Side-chain changes in an antibody against cold shock protein CspA

The antibody Fv covers an aromatic face of CspA, a cold shock protein from Alphaproteobacteria, together with the charged loops and helix bordering it. All structures and binding outcomes here are computed, not measured, and may be mistaken.

Target: MATGTVKWFNRAKGYGFIEPEDGSKDAFVHISAVQNAGMETLDEGQKIQYDLVEGANGKSSAENIVDQGSGGDAPVAAPTEAPADDAGDGDDAVDAEEE

Starting antibody: VH: QVQLQQSDAELVKPGASVKISCKASGYTFTSDFIHWAKQKPEQGLEWIGYIDPYNDDTKYNEKFKGKATLTADKSSSTAYMQLNSLTSEDSAVYFCKRGASYHWGQGTTLTVSS VL: DIQMTQSPASLSVSVGETVTITCRASENINNELAWYQQKQGKSPQLLVYAAYYLLDGVPSRFSGSGSGTQYSLKINSLQSEDFGSYYCQHYHDDTYTFGGGTRLEIK

Modelled complex:
Amino acid sequence: MATGTVKWFNRAKGYGFIEPEDGSKDAFVHISAVQNAGMETLDEGQKIQYDLVEGANGKSSAENIVDQGSGGDAPVAAPTEAPADDAGDGDDAVDAEEE
Amino acid sequence: QVQLQQSDAELVKPGASVKISCKASGYTFTSDFIHWAKQKPEQGLEWIGYIDPYNDDTKYNEKFKGKATLTADKSSSTAYMQLNSLTSEDSAVYFCKRGASYHWGQGTTLTVSS
Amino acid sequence: DIQMTQSPASLSVSVGETVTITCRASENINNELAWYQQKQGKSPQLLVYAAYYLLDGVPSRFSGSGSGTQYSLKINSLQSEDFGSYYCQHYHDDTYTFGGGTRLEIK
Repeated sequence: MATGTVKWFNRAKGYGFIEPEDGSKDAFVHISAVQNAGMETLDEGQKIQYDLVEGANGKSSAENIVDQGSGGDAPVAAPTEAPADDAGDGDDAVDAEEE
Repeated sequence: QVQLQQSDAELVKPGASVKISCKASGYTFTSDFIHWAKQKPEQGLEWIGYIDPYNDDTKYNEKFKGKATLTADKSSSTAYMQLNSLTSEDSAVYFCKRGASYHWGQGTTLTVSS
Repeated sequence: DIQMTQSPASLSVSVGETVTITCRASENINNELAWYQQKQGKSPQLLVYAAYYLLDGVPSRFSGSGSGTQYSLKINSLQSEDFGSYYCQHYHDDTYTFGGGTRLEIK
């Protein structure tokens, strides 16, 4: 299992990204994985444990999510930067919904 | 455990109206949108619109404005789609779907017979 | 309105072959595209979200690719359970348009 911090999650669009603790590229998370874990959404800065599943195209998704509690050391307090920075995922041309 | 249970198949005459139901269970009904889609034989899927059961906000595909009306009843955890002024072009299977998740209703077949 | 053109409309292939299905949008949809599989008589099932990302439990022989206006679903080493219909759907700009579908038939 990997550990990371929720970078952002948009409940209406049904997905978001997790910043892995080990500094690897962001992991995609679909709302269905969140719902399967008994949650309705994820919060920016929330610490989670998850299984990382890499697809044939090199894109990674988070599965089997376990909430590790709200991040006591959230590195970013407000979503002032979140939308512009999905650029860190080099294979997505644009993640247009930086919310 | 999450289930969207749709109402039974309908056989109706042209010019009538019909109201299809979608009863949600296994999650908090107001926590997610309900989308509706149409599927005619051999013609694939069409998005009709959505409703947010929390505040009754709706969005419609322009093609279905005036044809479809989406409502939700929080007390019964049920979404509804009413179709008006039915013609044979409205004969299809209609699906409800929970937001962006993978949960779909089983479909409701509507037959408009002249 | 954003138009979605899906091709091919149908395809007849053998188990073990590799299949590619394509969707073209009339304008940039910023990877806001899903792929669905539908077995006859069943509800659609989500396979891929945000152009690239497999839903939990979807076999790794499925992969999504593309950007901008052109997107593809690839199925490597086709299995007998993979036959059925496939649909793309964009969810860009709070509208949700399906492609015309691809019927995948096993020879």

Numbering is sequential along each chain, following no antibody scheme. Each round alters the working design, the best so far.

Round 1. Light-chain Glu32 forms a salt bridge with target Lys13. Where does the E32R variant land relative to the starting design? Result: Far below it, by prediction. No reliable bound arrangement emerges. Reversing the charge beside Lys13 plausibly removes an attraction that nothing in this version of the antibody replaces.

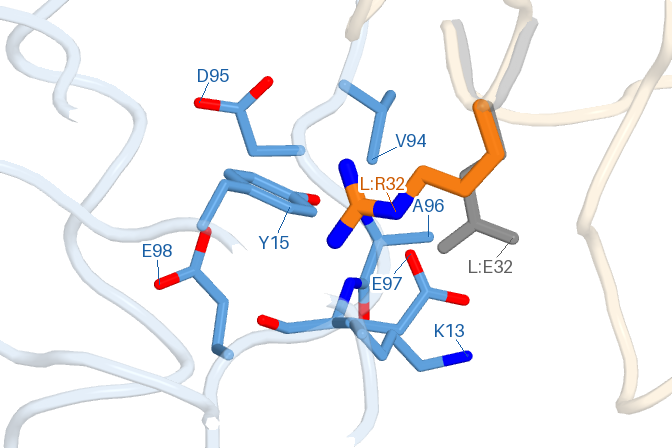
Light-chain E32R overlaid on the earlier pose near target Lys13 and Tyr15, with the old side chain gray, the new one orange and target residues blue. In every panel, a dashed line is a polar contact in that particular model; only those that persist from model to model count as bonds in the text.

Round 2. Heavy-chain Tyr54 has no consistent contact, and light-chain Asn31 grazes target Asp92 and Val94. Is the heavy-chain Y54R/light-chain N31V variant a weaker or stronger partner? Result: Stronger, as modelled, and it becomes the working design. Val31 makes no lasting contact, and Arg54 sits near the like-charged target Arg11. Neither explains the gain, though packing appears elsewhere: heavy-chain Ser31 against target Glu40, and light-chain Glu32 and Tyr91 against target Lys13 and Tyr15, respectively.

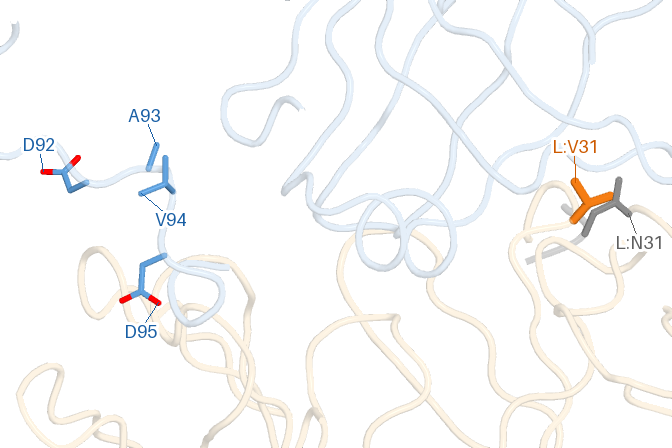
Light-chain N31V near target Asp92, Ala93 and Val94.

Round 3. Heavy-chain Phe33 rests on target Ala12, and heavy-chain Arg98 on target Gln35. Does F33M/R98N favour binding or disfavour it? Result: Disfavours it, by prediction. Met33 keeps its contact, but Asn98 has none. The antibody shifts, gaining heavy-chain hydrogen bonds while light-chain Tyr49 loses target Lys13 and Tyr15. Those losses may outweigh the gains, and either change could be responsible.

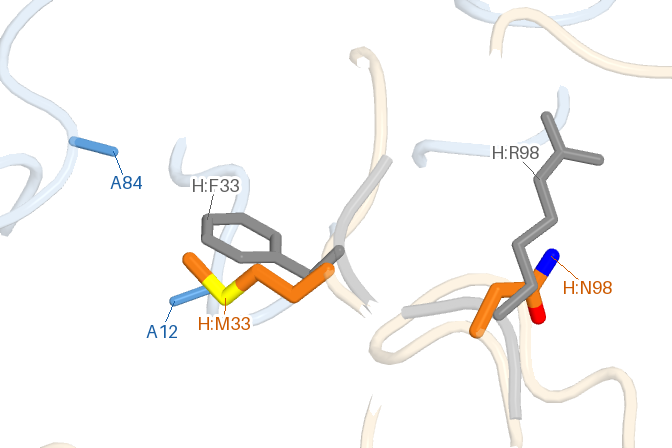
Heavy-chain F33M/R98N near target Ala12 and Ala84, with the old binder overlaid on the new pose.

Round 4. Heavy-chain Thr28, initially hydrogen-bonded to target Glu40, has no stable contact in the working design. Where does T28A land against that design? Result: Below it, as computed. Ala28 only brushes Glu40, and the pose moves. The contacts offer little explanation; threonine may help shape its loop.

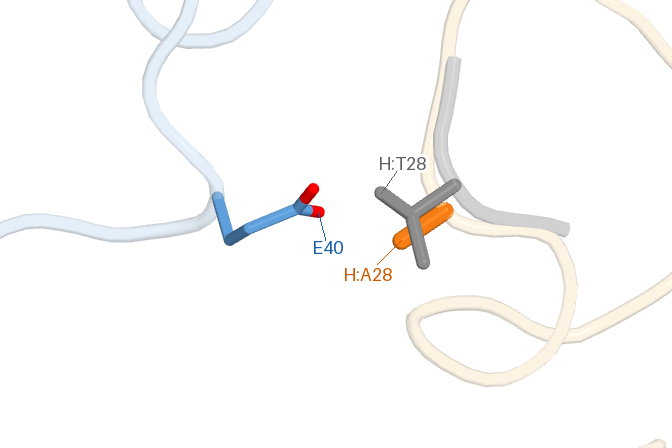
Heavy-chain T28A near target Glu40, with the old binder overlaid on the new pose.

Round 5. Light-chain Tyr91, in CDR-L3, lies against target Tyr15. Is the Y91F variant a weaker or stronger partner? Result: Stronger, the prediction suggests, and the change is kept. Phe91 retains the ring contact, although light-chain Ala50 leaves target Phe28. Only a hydroxyl is removed, so this spot probably prefers a less polar ring.

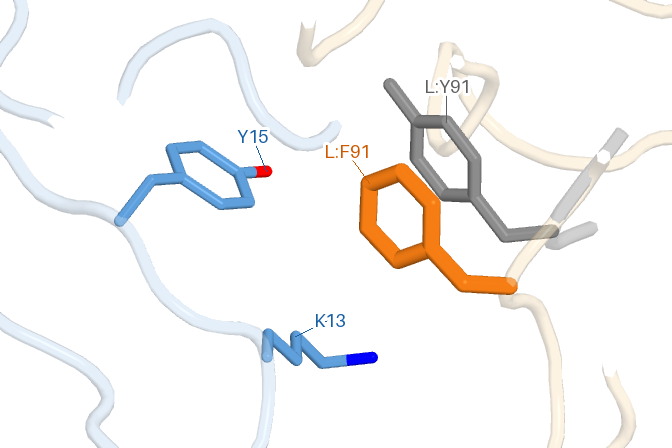
Light-chain Y91F beside target Lys13 and Tyr15.

Round 6. Light-chain Val31 has no steady partner, while neighbouring Glu32 packs and pairs its charge with target Lys13. Does V31N/E32R favour binding or disfavour it? Result: Neither, as modelled, so the working design stands. Asn31 stays unengaged and Arg32 skims target Lys13 and Tyr15, but the backbone of light-chain Phe91 now hydrogen-bonds to Lys13. This variant differs from that of round 1 only by heavy-chain Y54R/light-chain Y91F, a background that apparently makes the salt bridge replaceable.

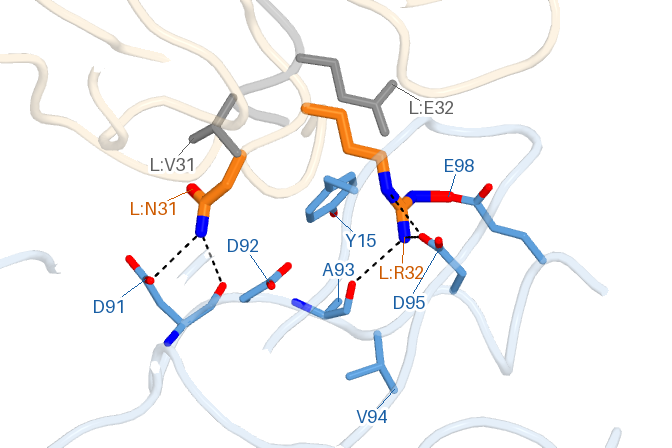
Light-chain V31N/E32R near target Tyr15, Asp92 and Val94.

Round 7. In CDR-L2, light-chain Tyr53 covers target Phe17, Phe28 and Lys59, the light-chain Leu54 backbone bonds to target Ser61, and light-chain Leu55 meets target His30. Where does Y53R/L54P/L55T land? Result: Below the working design, by prediction. Arg53 gains a hydrogen bond to the backbone of target Ser60 but loses Phe17, Pro54 loses its bond, and Thr55 leaves His30. Poorer coverage of the aromatic face is a likely cause, despite new heavy-chain contacts with target Arg11 and Ala12.

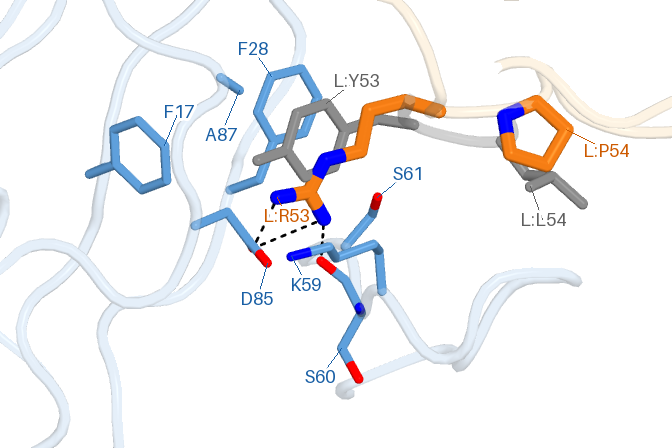
Light-chain Y53R/L54P near target Phe17, Phe28, Lys59, Ser60 and Ser61.

Round 8. Heavy-chain Ser31 touches target Glu40 and bonds through its backbone to target Arg11. Is the S31R variant a weaker or stronger partner? Result: Apparently neither, as computed, and it is set aside. Arg31 keeps both contacts and adds a salt bridge to Glu40 as the pose shifts. Such a pair may barely repay the cost of shedding water and ordering a long side chain.

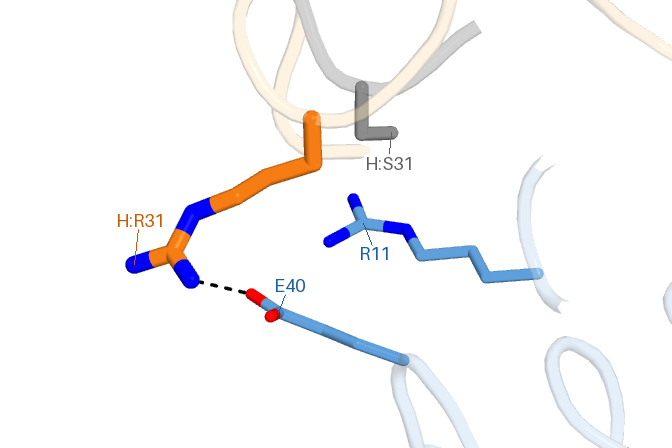
Heavy-chain S31R beside target Arg11 and Glu40.

Round 9. Light-chain Glu32 pairs with target Lys13, while light-chain Tyr52 leans on target Lys59 and bonds through its backbone to target Asn57. Does E32T/Y52F favour binding or disfavour it? Result: Strongly disfavours it, by prediction. The complex is too uncertain for contacts to be read. Threonine cannot form the salt bridge, but the missing tyrosine hydroxyl could also matter.

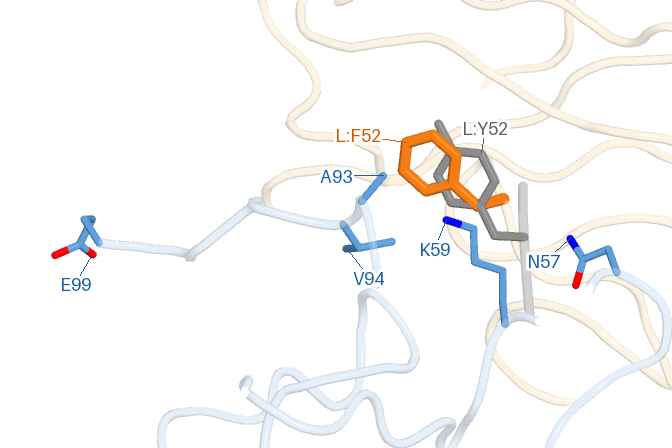
Light-chain Y52F near target Asn57 and Lys59.

Round 10. The same light-chain pair, contacting target Lys13, Asn57 and Lys59, changes to leucines. Where does E32L/Y52L land? Result: Far below the working design, as modelled. Again no dependable pose is found. Leucine supplies neither charge nor aromatic ring, and the two possible costs cannot be separated.

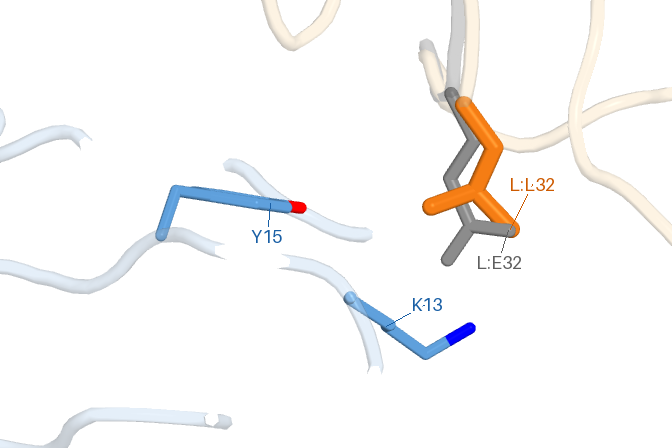
Light-chain E32L overlaid on the earlier pose near target Lys13 and Tyr15.

Round 11. Target His30 hydrogen-bonds to the backbone of heavy-chain Ala100 and rests against light-chain Leu55. Is the heavy-chain A100T/light-chain L55F variant a weaker or stronger partner? Result: Weaker, by prediction. Both contacts survive and Phe55 also reaches target Ser32, but the antibody is displaced. The added bulk may crowd the space around His30.

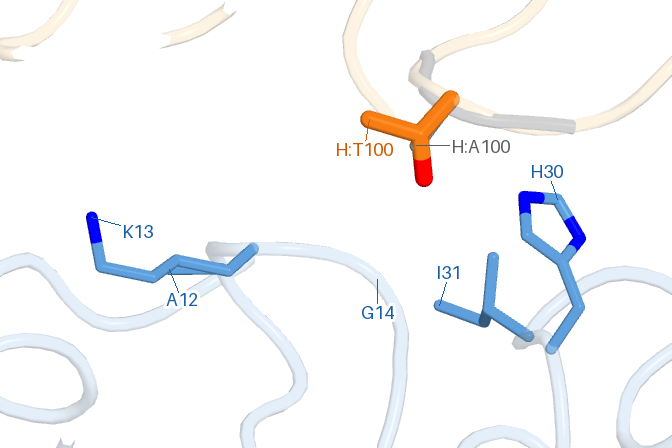
Heavy-chain A100T near target Gly14 and His30, with the old binder overlaid on the new pose.

Round 12. Heavy-chain Asp32, in CDR-H1, hydrogen-bonds to target Gln35. Does D32L favour binding or disfavour it? Result: Disfavours it, as computed. Leu32 settles against target Arg11 and Ile31, and its loop gains contacts in a shifted pose. Meanwhile heavy-chain Arg98 and Tyr102 lose target Gln35 and Asn36, respectively. The new packing may come at the expense of the wider fit.

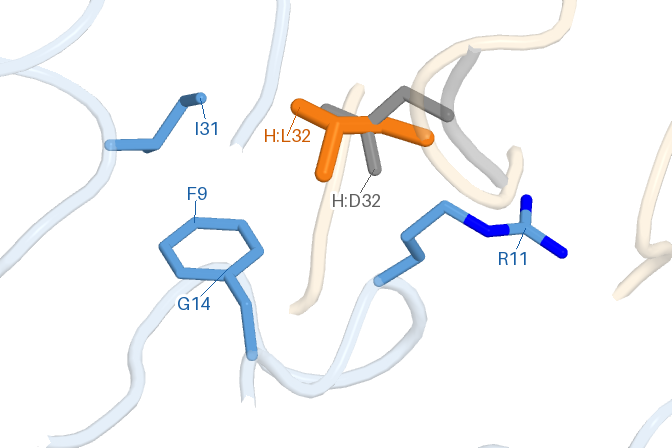
Heavy-chain D32L near target Arg11 and Ile31, with the old binder overlaid on the new pose.

Round 13. Light-chain Leu55 presses against target His30. Where does L55A land? Result: Below the working design, by prediction. Ala55 loses that contact and the pose moves, although light-chain Ala50 regains target Phe28. Alanine is probably too short. Rounds 7 and 11 also fit a preference for leucine, though both include other changes.

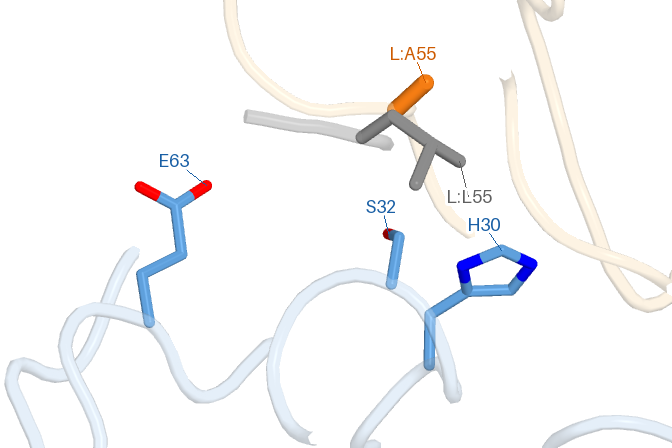
Light-chain L55A near target His30, Ser32 and Glu63.

Round 14. Heavy-chain Ala100, in CDR-H3, uses only its backbone to contact target His30. Is the A100Y variant a weaker or stronger partner? Result: Weaker, as modelled. Tyr100 keeps that bond, lies across target Ala12, Lys13 and Gly14, and bonds to the Ala12 backbone. Added contacts do not explain a loss; perhaps the large ring strains the fit against this loop.

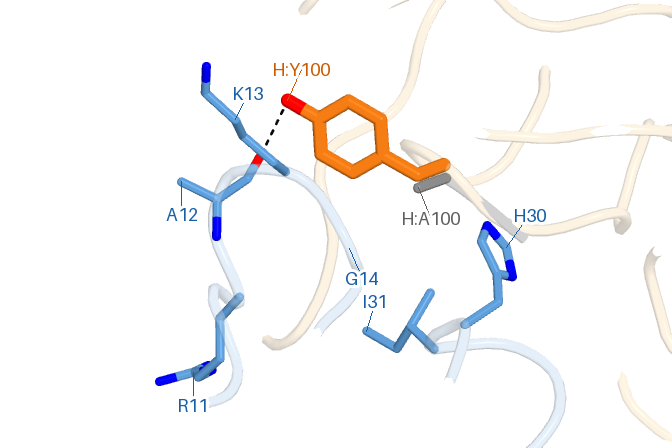
Heavy-chain A100Y near target Ala12, Lys13, Gly14 and His30.

Round 15. Heavy-chain Tyr102 rests on target Ser32 and hydrogen-bonds to target Asn36. Light-chain Val31 is unengaged, and light-chain Glu32 pairs with target Lys13. Does heavy-chain Y102L with light-chain V31N/E32R favour binding or disfavour it? Result: Greatly favours it, by prediction, and all three changes are kept. Leu102 retains Ser32 without the Asn36 bond, and heavy-chain Asp32 loses its bond to target Gln35. Light-chain Asn31 and Arg32 only graze the target, mostly along its acidic tail. Target Lys13 now hydrogen-bonds to light-chain Tyr96 and the backbones of light-chain Phe91 and Asp93. Since the light-chain pair alone is neutral in round 6, Y102L makes the difference in this background, perhaps because a smaller side chain lets both chains seat better.

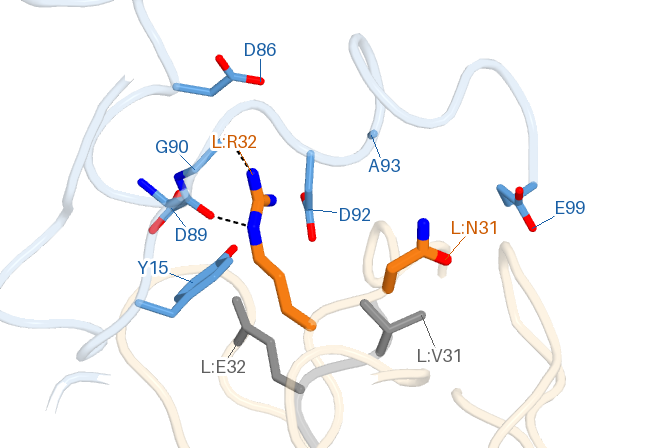
Light-chain V31N/E32R near target Tyr15, Asp86, Asp89 and Asp92.

Round 16. The backbones of heavy-chain Ser31 and Ala100 bond to target Arg11 and His30, respectively, while light-chain Arg32 brushes target Tyr15, Asp86 and Asp89. Where does heavy-chain S31Q/A100H with light-chain R32Q land? Result: Far below the working design, as computed. Gln31 adds a bond to target Glu40, His100 lies against target Lys13 and Gly14, and Gln32 bonds to Lys13. The pose shifts, and Lys13 loses its bonds to light-chain Phe91, Asp93 and Tyr96. That loss is a plausible cause, though no single change can be blamed.

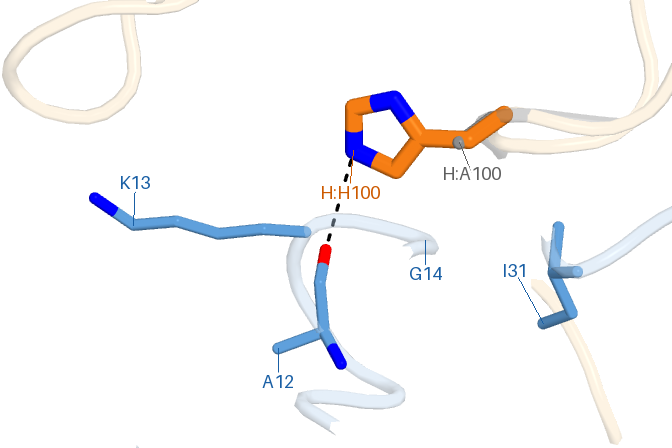
Heavy-chain A100H near target Ala12, Lys13 and Gly14.

The best design comes from round 15 and is predicted to bind far better than the start. It carries heavy-chain Y54R/Y102L and light-chain E32R/Y91F, with light-chain Asn31 restored.

Final antibody: VH: QVQLQQSDAELVKPGASVKISCKASGYTFTSDFIHWAKQKPEQGLEWIGYIDPRNDDTKYNEKFKGKATLTADKSSSTAYMQLNSLTSEDSAVYFCKRGASLHWGQGTTLTVSS VL: DIQMTQSPASLSVSVGETVTITCRASENINNRLAWYQQKQGKSPQLLVYAAYYLLDGVPSRFSGSGSGTQYSLKINSLQSEDFGSYYCQHFHDDTYTFGGGTRLEIK

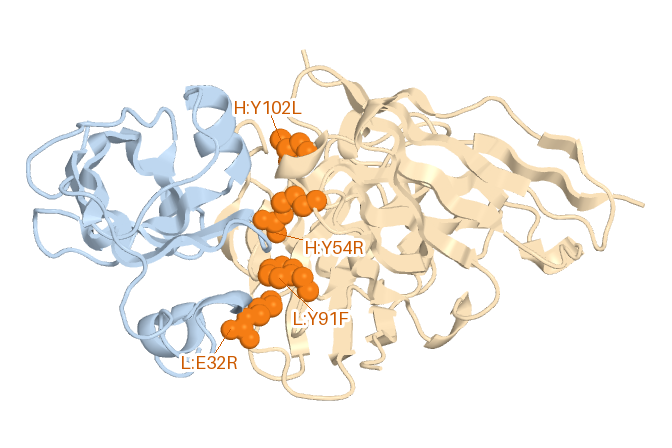
The whole final complex, with the target pale blue, the antibody pale orange and side chains that differ from the start as orange spheres.

The predictions favour aromatic cover for the target's Tyr15, Phe17 and Phe28, supplied by light-chain Tyr49, Tyr53 and Phe91, with light-chain Tyr52 alongside on target Lys59. Around target His30 and Ser32 they favour modest nonpolar side chains: leucine at light-chain 46 and 55 and heavy-chain 102, and a small alanine at heavy-chain 100. Target Lys13 appears to need polar partners, either light-chain Glu32 or, in the best design, hydrogen bonds from CDR-L3.

They disfavour leaving that lysine unpartnered, shortening light-chain Leu55, enlarging heavy-chain Ala100, or swapping heavy-chain Thr28 and Asp32 for the nonpolar residues tried. Extra contacts alone are a poor guide, since several variants gain them without any improvement in predicted binding.